# Substitutions in a minibinder against a Tylenchoidea NTR domain-containing protein

The target was an NTR domain-containing protein from the nematode group Tylenchoidea, and the sequence used may represent a single domain of it. The starting design was a helical minibinder of 73 residues.

Target sequence: MSTTANKSFLIFSILILNLINHTEACTCRIAPPGINYCLADWVARVLVLKRQEGVKMPGSIDQQTKENVRYKVKYEQMFKISSEMTVTEQSLVVLPVNIYTSLHDSACGIQLELGHDYLLSGKYVNGTMQTSLCGQILLEDLKESRKHDILEWTEVPDKLRQQLNKQEFDSTCEKELN

Starting binder sequence: DPEILARIEELEIAIGRVRRRIARAIRHNRERRARGPDENAEEMEAYYQRLIARNRRQLAVAIINLRIARERL

Predicted structure:
């Protein structure tokens, strides 16, 4: 019986356990499109123009690390905005052109391809558009939904496009509040 | 470009519809208040304010989309 083989197995097992702990995948709770719509501060069709890594989150007071990605986008269509983004019905609403996400997969940072347009949703925090892998509006069928981190616009089914265009999910949000 | 023009018209119609819904909600809440004391007044006030706020957000979305469409014209 080899004592060296037993030590190698234990060391290998410890390394695997450490690798598992350090490579934790982002795990998002899967929810129907209407629920994720309701939880989002904003929902839009966006074209991704530029990507810059190593940026600070705007408004970070105590953070000096550059742990974020900034995407410059063009808004092709809005479906939902936060109440904090509106001023008045007569005012020109200026959408922030930069959307931020974490650089790290473990913090659910999202990777977007330049030149592609997406159905994207996120949060509006301190004047900043933020997004992540979690809470994206995906497909109603769970098996098909698991095949996507985010929907490119061409992958958005006609039914979902109609629901977004007609703001049909707004009634779902009312039910969840009542 | 006829596709863009059709989109602009659709958005203008939607904006008009949402503005009318807002005005109706405001009027109904004023009429409710005028009927006098009601044990459900606080609950109904909150209901109307949520309804108005939701429609104002929908209006803002439509106005944004109208601007986007006009910029492509």
């Amino acid at each position: 019986m080899s004592t060296t083989a037993n030590k190698s197995f234990l060391i290998f097992s410890i390394l695997i356990l450490n690798l598992i702990n350090h490579t934790e995948a982002c795990t998002c709770r899967i929810a129907p499109p209407g629920i994720n719509y309701c939880l989002a501060d904003w929902v839009a069709r966006v074209l991704v123009l530029k990507r810059q890594e190593g940026v600070k989150m705007p408004g970070s007071i105590d953070q000096q690390t550059k742990e974020n990605v900034r995407y410059k986008v063009k808004y092709e269509q809005m479906f939902k905005i936060s109440s904090e983004m509106t001023v008045t019905e007569q005012s020109l609403v200026v959408l922030p052109v930069n959307i931020y996400t974490s650089l790290h997969d473990s913090a659910c940072g999202i990777q977007l391809e330049l030149g592609h347009d997406y159905l994207l949703s996120g949060k509006y925090v301190n004047g900043t558009m933020q997004t992540s892998l979690c809470g994206q509006i995906l497909l109603e069928d769970l098996k098909e939904s698991r095949k996507h981190d985010i929907l490119e616009w061409t992958e958005v089914p006609d039914k979902l496009r109609q629901q977004l265009n007609k703001q049909e999910f707004d009634s779902t949000c009312e039910k969840e509040l009542n | 470009d006829p596709e863009i023009l059709a989109r602009i018209e659709e958005l203008e119609i939607a904006i008009g519809r949402v503005r009318r819904r807002i005005a109706r909600a405001i009027r109904h809440n004023r009429e409710r208040r005028a009927r006098g004391p009601d044990e459900n007044a606080e609950e109904m006030e909150a209901y109307y304010q949520r309804l108005i706020a939701r429609n104002r957000r929908q209006l803002a979305v439509a106005i944004i989309n109208l601007r986007i469409a006009r910029e492509r014209l």

The site on the target comprised the strand residues Tyr75 to Lys80, the following, mostly loop stretch from Ile81 to Leu95, and Gln167, Asp170 and Glu174 near the C terminus. The binder initially engaged this surface through helix 2. All structures and binding effects described here were computed, and none was measured. Each mutant was built from, and compared with, the best design so far, termed the incumbent.

## 1. R57N

In helix 2 of the binder, Arg57 rested against target Ser83. The R57N substitution left predicted affinity about the same, and the starting design remained the incumbent. Asn57 only grazed target Ile81, Ser82 and Ser83, which suggests that the arginine's length and charge had contributed little and that a short amide offered nothing more.

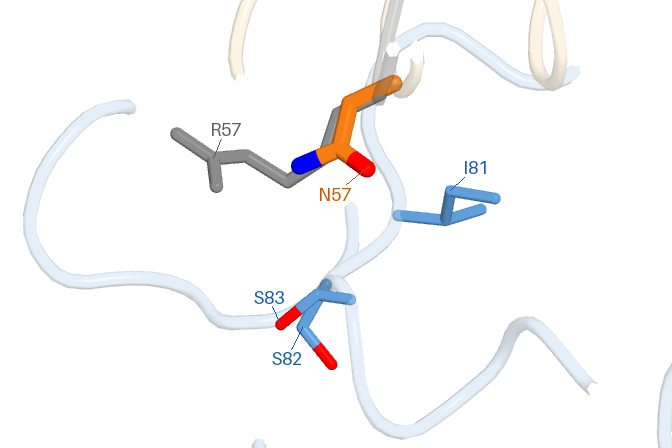
R57N beside target Ile81, Ser82 and Ser83, with the old side chain in gray, the new one in orange and target residues in blue. The close-ups each come from a single predicted structure, whose polar contacts are dashed; the description keeps to bonds found in a majority of the models.

## 2. V61M

V61M lengthened a helix 2 side chain that sat against target Met78, Phe79, Lys80 and Ile81. The mutant was a poorer predicted binder and was dropped. It could not be placed reliably on the target, so its contacts are unknown. Since both residues are nonpolar, shape is the likelier cause: a long, flexible methionine may not fit where a compact valine does.

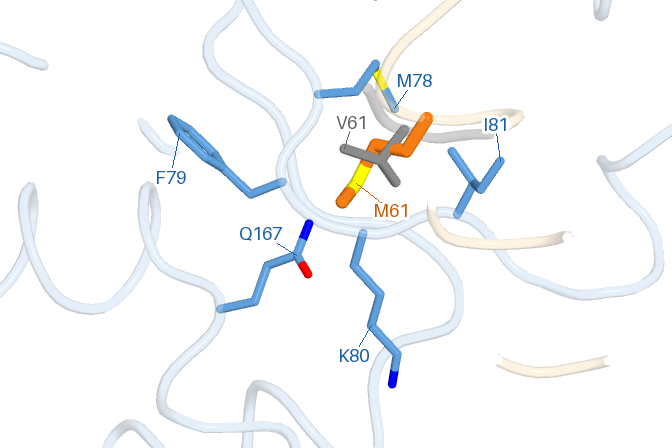
V61M with target Met78 to Ile81 and Gln167.

## 3. R7W

Arg7, in helix 1 of the binder, made only glancing contact with target Gln77. With R7W, predicted affinity rose, and this mutant became the incumbent. Trp7 lay against Gln77 more fully than the arginine had. Its broad indole ring probably covered part of the glutamine side chain, giving helix 1 a foothold on the target strand.

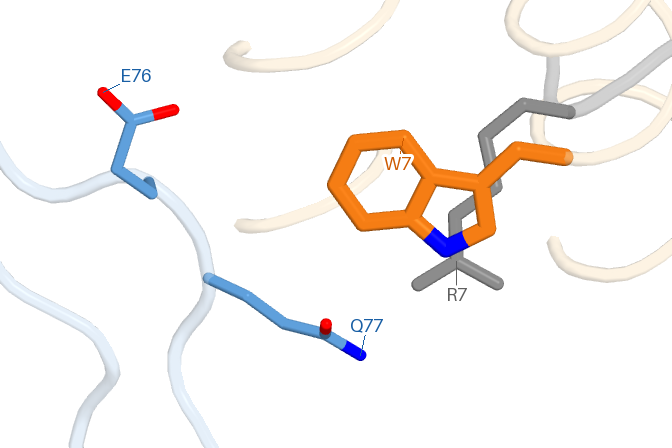
R7W with target Glu76 and Gln77.

## 4. I68F

I68F placed an aromatic ring late in helix 2, where Ile68 had contacted target Tyr75 and Glu76. The substitution was predicted to weaken binding greatly and was not kept. No dependable bound arrangement emerged. The larger, rigid ring may have been unable to fit between helix and strand as the branched isoleucine did.

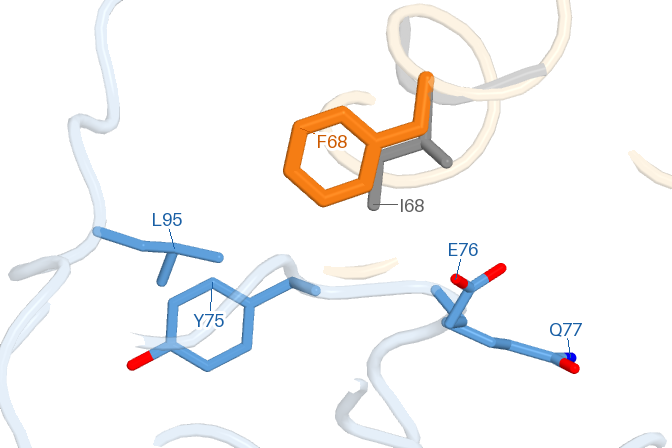
The I68F mutant laid onto the incumbent's pose, with target Tyr75, Glu76, Gln77 and Leu95.

## 5. R72E

Near the end of helix 2, Arg72 lay against target Glu76 and hydrogen-bonded to its backbone, while also sitting close to the positive charge of target Lys74. R72E reversed the binder's charge at this spot. Predicted affinity fell sharply, so Arg72 was retained. The mutant's placement was uncertain, but glutamate cannot donate the arginine's hydrogen bond and could repel Glu76. These costs plausibly outweighed any attraction to Lys74.

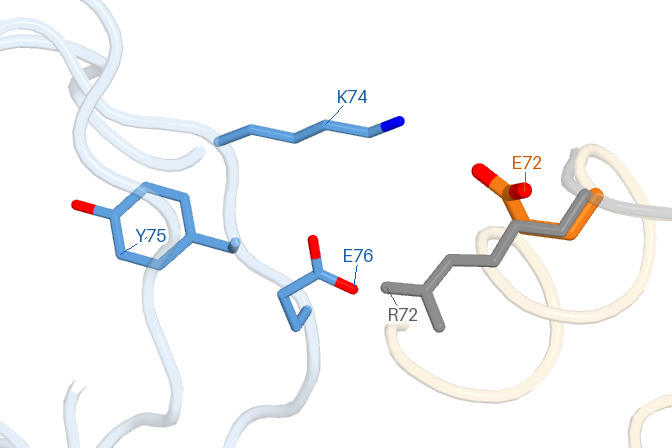
The R72E mutant superimposed on the incumbent's pose, with target Lys74, Tyr75 and Glu76.

## 6. V61E

V61E introduced a carboxylate in place of binder Val61, which in the incumbent touched target Met78, Phe79 and Lys80. The mutant underperformed in silico by a wide margin and was discarded. It yielded no trustworthy model of the complex. Burying a charge against a largely nonpolar patch means stripping away its water, a cost that the nearby Lys80 apparently did not repay.

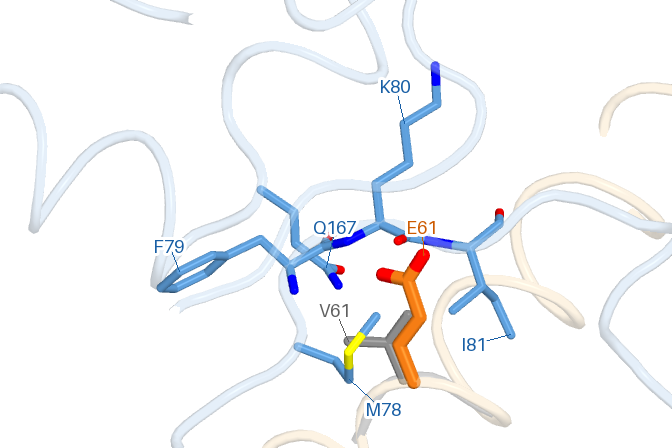
The V61E mutant laid onto the incumbent's pose, with target Met78 to Ile81 and Gln167.

## 7. V61K

V61K put a positive charge at the same binder position, again replacing the valine that met target Met78, Phe79 and Lys80. It was predicted to diminish binding severely, and the incumbent stood. The binding mode was again unresolved. Methionine, glutamate and lysine are all longer than valine, so the series suggests a confined space in which a charge of either sign adds a further penalty.

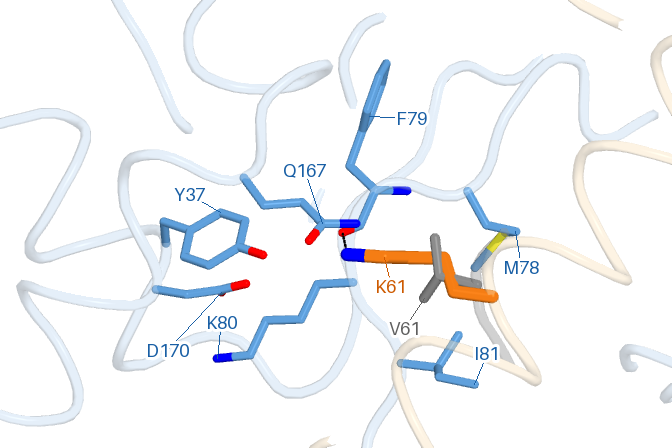
V61K with target Tyr37, Met78 to Ile81, Gln167 and Asp170.

## 8. Q58R

Gln58 of helix 2 leaned on target Gln167 and hydrogen-bonded to target Asp170. The Q58R mutant performed about as well as the incumbent in silico and was not adopted. Arg58 contacted both residues, forming hydrogen bonds to the side chain and backbone of Gln167 and a salt bridge with Asp170. The added polar bonds may merely have offset the cost of desolvating and ordering a long, charged side chain.

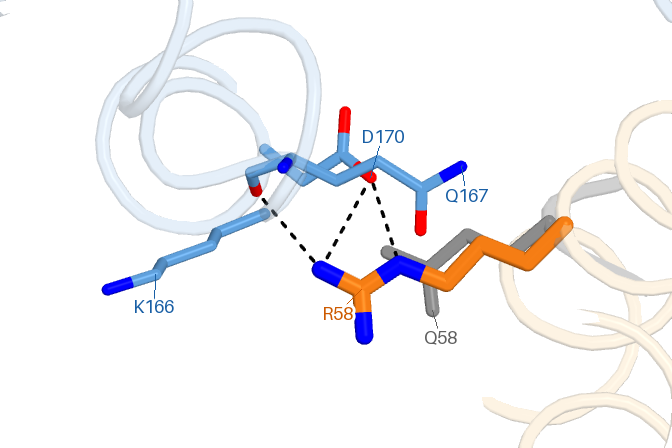
Q58R with target Lys166, Gln167 and Asp170.

## 9. L59M

Leu59 of helix 2 had touched target Glu89 in the starting design but had no persistent target contact in the incumbent. L59M gave a far poorer predicted binder and was rejected. The mutant had no well-defined position on the target, and the contacts do not explain so large a loss. One possibility is that the leucine supported the binder's own helical packing.

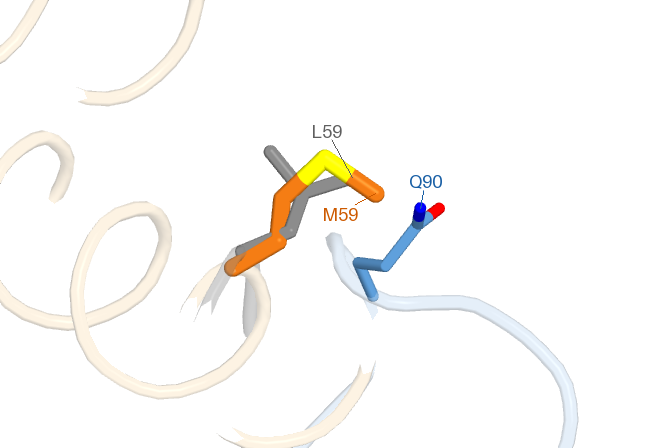
The L59M mutant superimposed on the incumbent's pose, with target Gln90.

## 10. H28E

H28E replaced a helix 1 histidine that had no lasting contact with the target. The substitution was predicted to boost binding and joined R7W in the incumbent. Glu28 also stayed clear of the target, so any effect was presumably indirect. This part of the binder is rich in arginine, and a glutamate might stabilize the helix by balancing that charge.

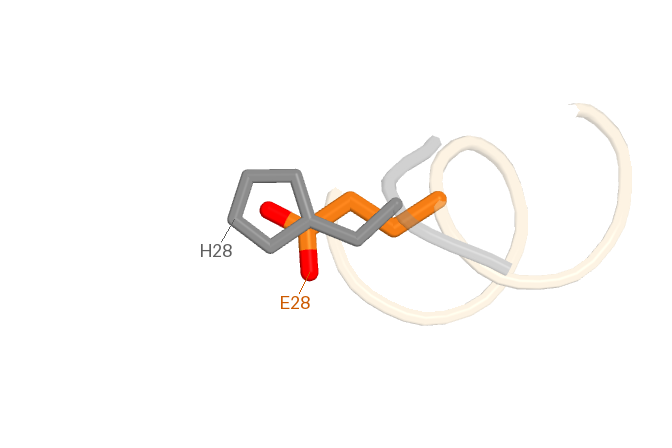
H28E, with no target residue near enough to be drawn.

## 11. R57L

In the incumbent, binder Arg57 only brushed target Ile81, Ser82 and Ser83. The R57L mutant outperformed that design in silico and replaced it. Leu57 settled against Ile81 and Ser83, and binder Val61, one helical turn away, regained its contact with Ile81. Because asparagine had made no appreciable difference here, the gain probably came from added nonpolar packing rather than from removal of the charge alone.

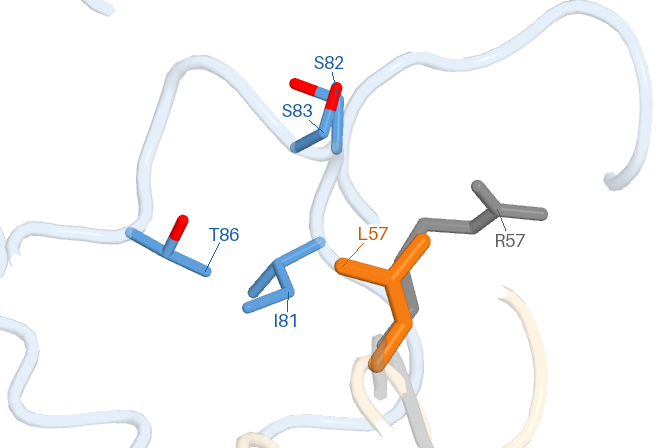
R57L with target Ile81, Ser82, Ser83 and Thr86.

## 12. A62H

A62H enlarged a helix 2 alanine that did not consistently reach the target. Predicted affinity was essentially unchanged, and alanine was kept. His62 formed a hydrogen bond to target Gln167, while binder Leu57 gained contact with target Ser82. A peripheral hydrogen bond competes with water, which may explain why it brought no net benefit.

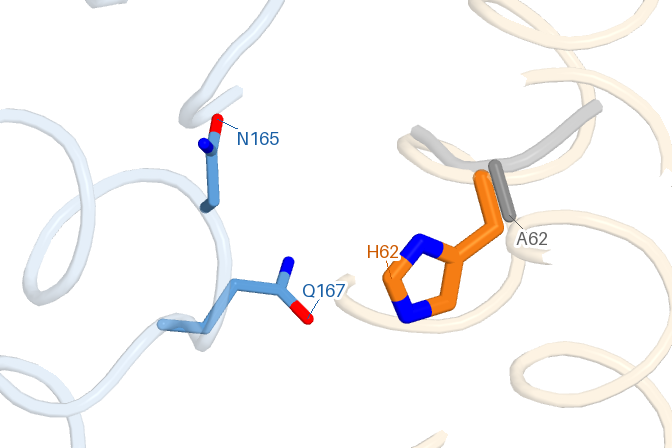
A62H with target Asn165 and Gln167.

## 13. R54L

Arg54 of helix 2 formed a salt bridge with target Glu174. R54L was predicted neither to strengthen nor to weaken binding appreciably, and it was not carried forward. Leu54 lost the ion pair and rested on target Asp170 instead. Either the salt bridge contributed little, or the new packing roughly made up for it.

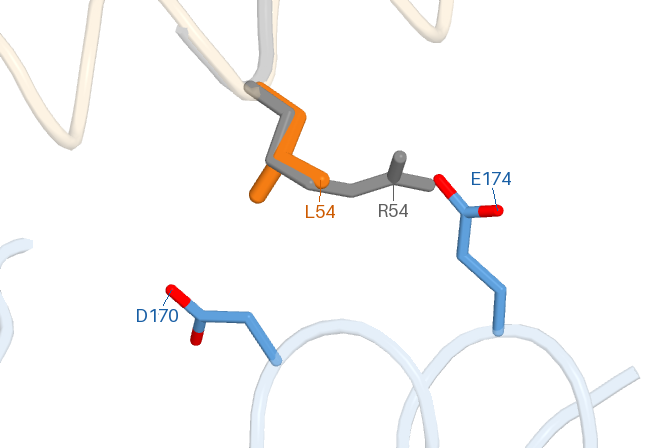
R54L with target Asp170 and Glu174.

## 14. I63F

I63F introduced a ring at a helix 2 position where isoleucine had skimmed target Ser91. The mutant was a comparable predicted binder, leaving the incumbent in place. Phe63 made only marginal contact with target Glu89. This position seemed to lie at the rim of the interface, with room for a ring but little surface for it to cover.

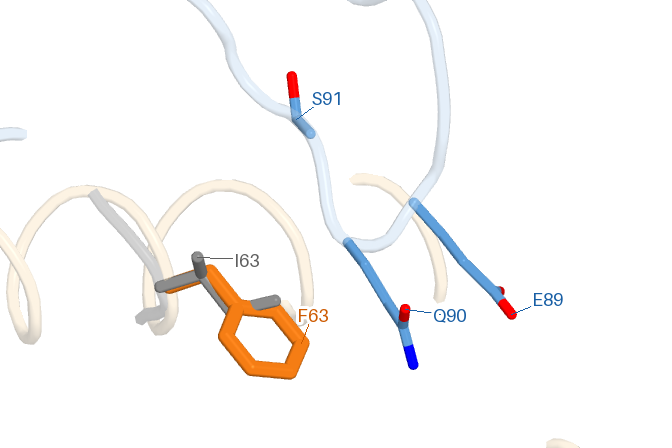
I63F with target Glu89, Gln90 and Ser91.

## 15. N65L

Asn65 of helix 2 sat against target Met78 and hydrogen-bonded to its backbone. With N65L, predicted affinity fell steeply, and the asparagine stayed. No reliable complex was obtained. Leucine is similar in size but has no side-chain hydrogen-bonding groups, so it may have left a polar backbone group on the target strand covered and without a partner.

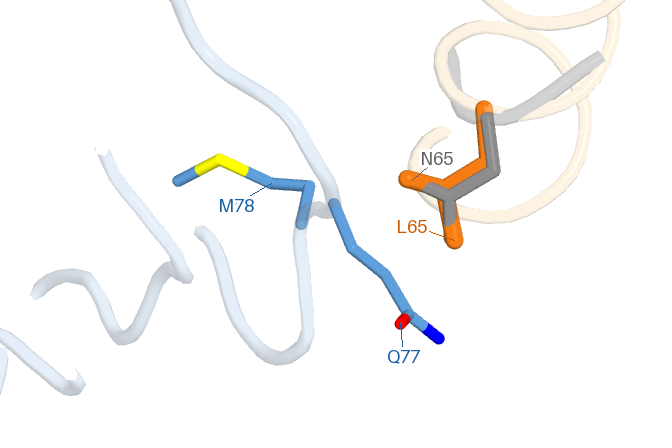
The N65L mutant laid onto the incumbent's pose, with target Gln77 and Met78.

## Final design

The best design combined R7W, H28E and R57L. It was a far better predicted binder than the starting design, and its interface was modelled with confidence.

Final binder sequence: DPEILAWIEELEIAIGRVRRRIARAIRENRERRARGPDENAEEMEAYYQRLIARNRLQLAVAIINLRIARERL

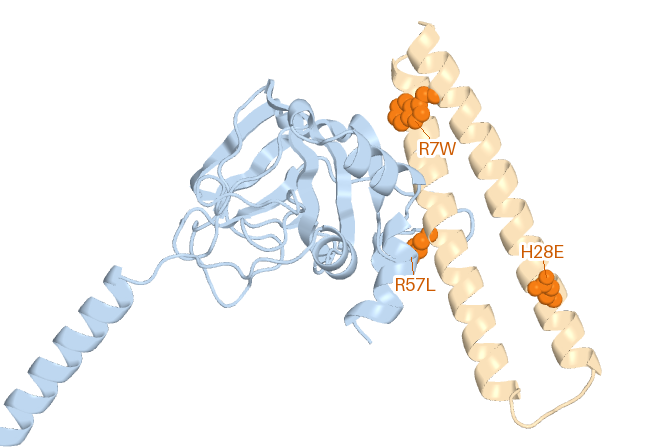
The whole final complex, with the target in pale blue, the binder in pale orange and the side chains changed by R7W, H28E and R57L as orange spheres.

## What the predictions favor at this site

The predictions favored a helix that combined closely fitted aliphatic side chains with hydrogen bonds to the target backbone. Binder position 61 called for a small nonpolar residue, valine, against target Met78 to Ile81, and position 68 for a branched isoleucine against target Tyr75 and Glu76. Binder Asn65 and Arg72 supplied hydrogen bonds to the backbone of target Met78 and Glu76, respectively. Binder Ala60, Ile64 and Arg67 also contacted the target, including its loop residues Ser91 and Val93, but were never varied.

Around this core, the preferred binder residues were leucine at 57 against target Ile81 and Ser83, tryptophan at 7 against target Gln77 and, away from the interface, glutamate at 28. Positions 54, 58, 62 and 63 each tolerated the one substitution tried, without predicted gain even where polar bonds were added. The predictions argued against longer or charged side chains at 61, phenylalanine at 68, a nonpolar replacement at 65, an acid at 72 and, for less clear reasons, methionine in place of Leu59.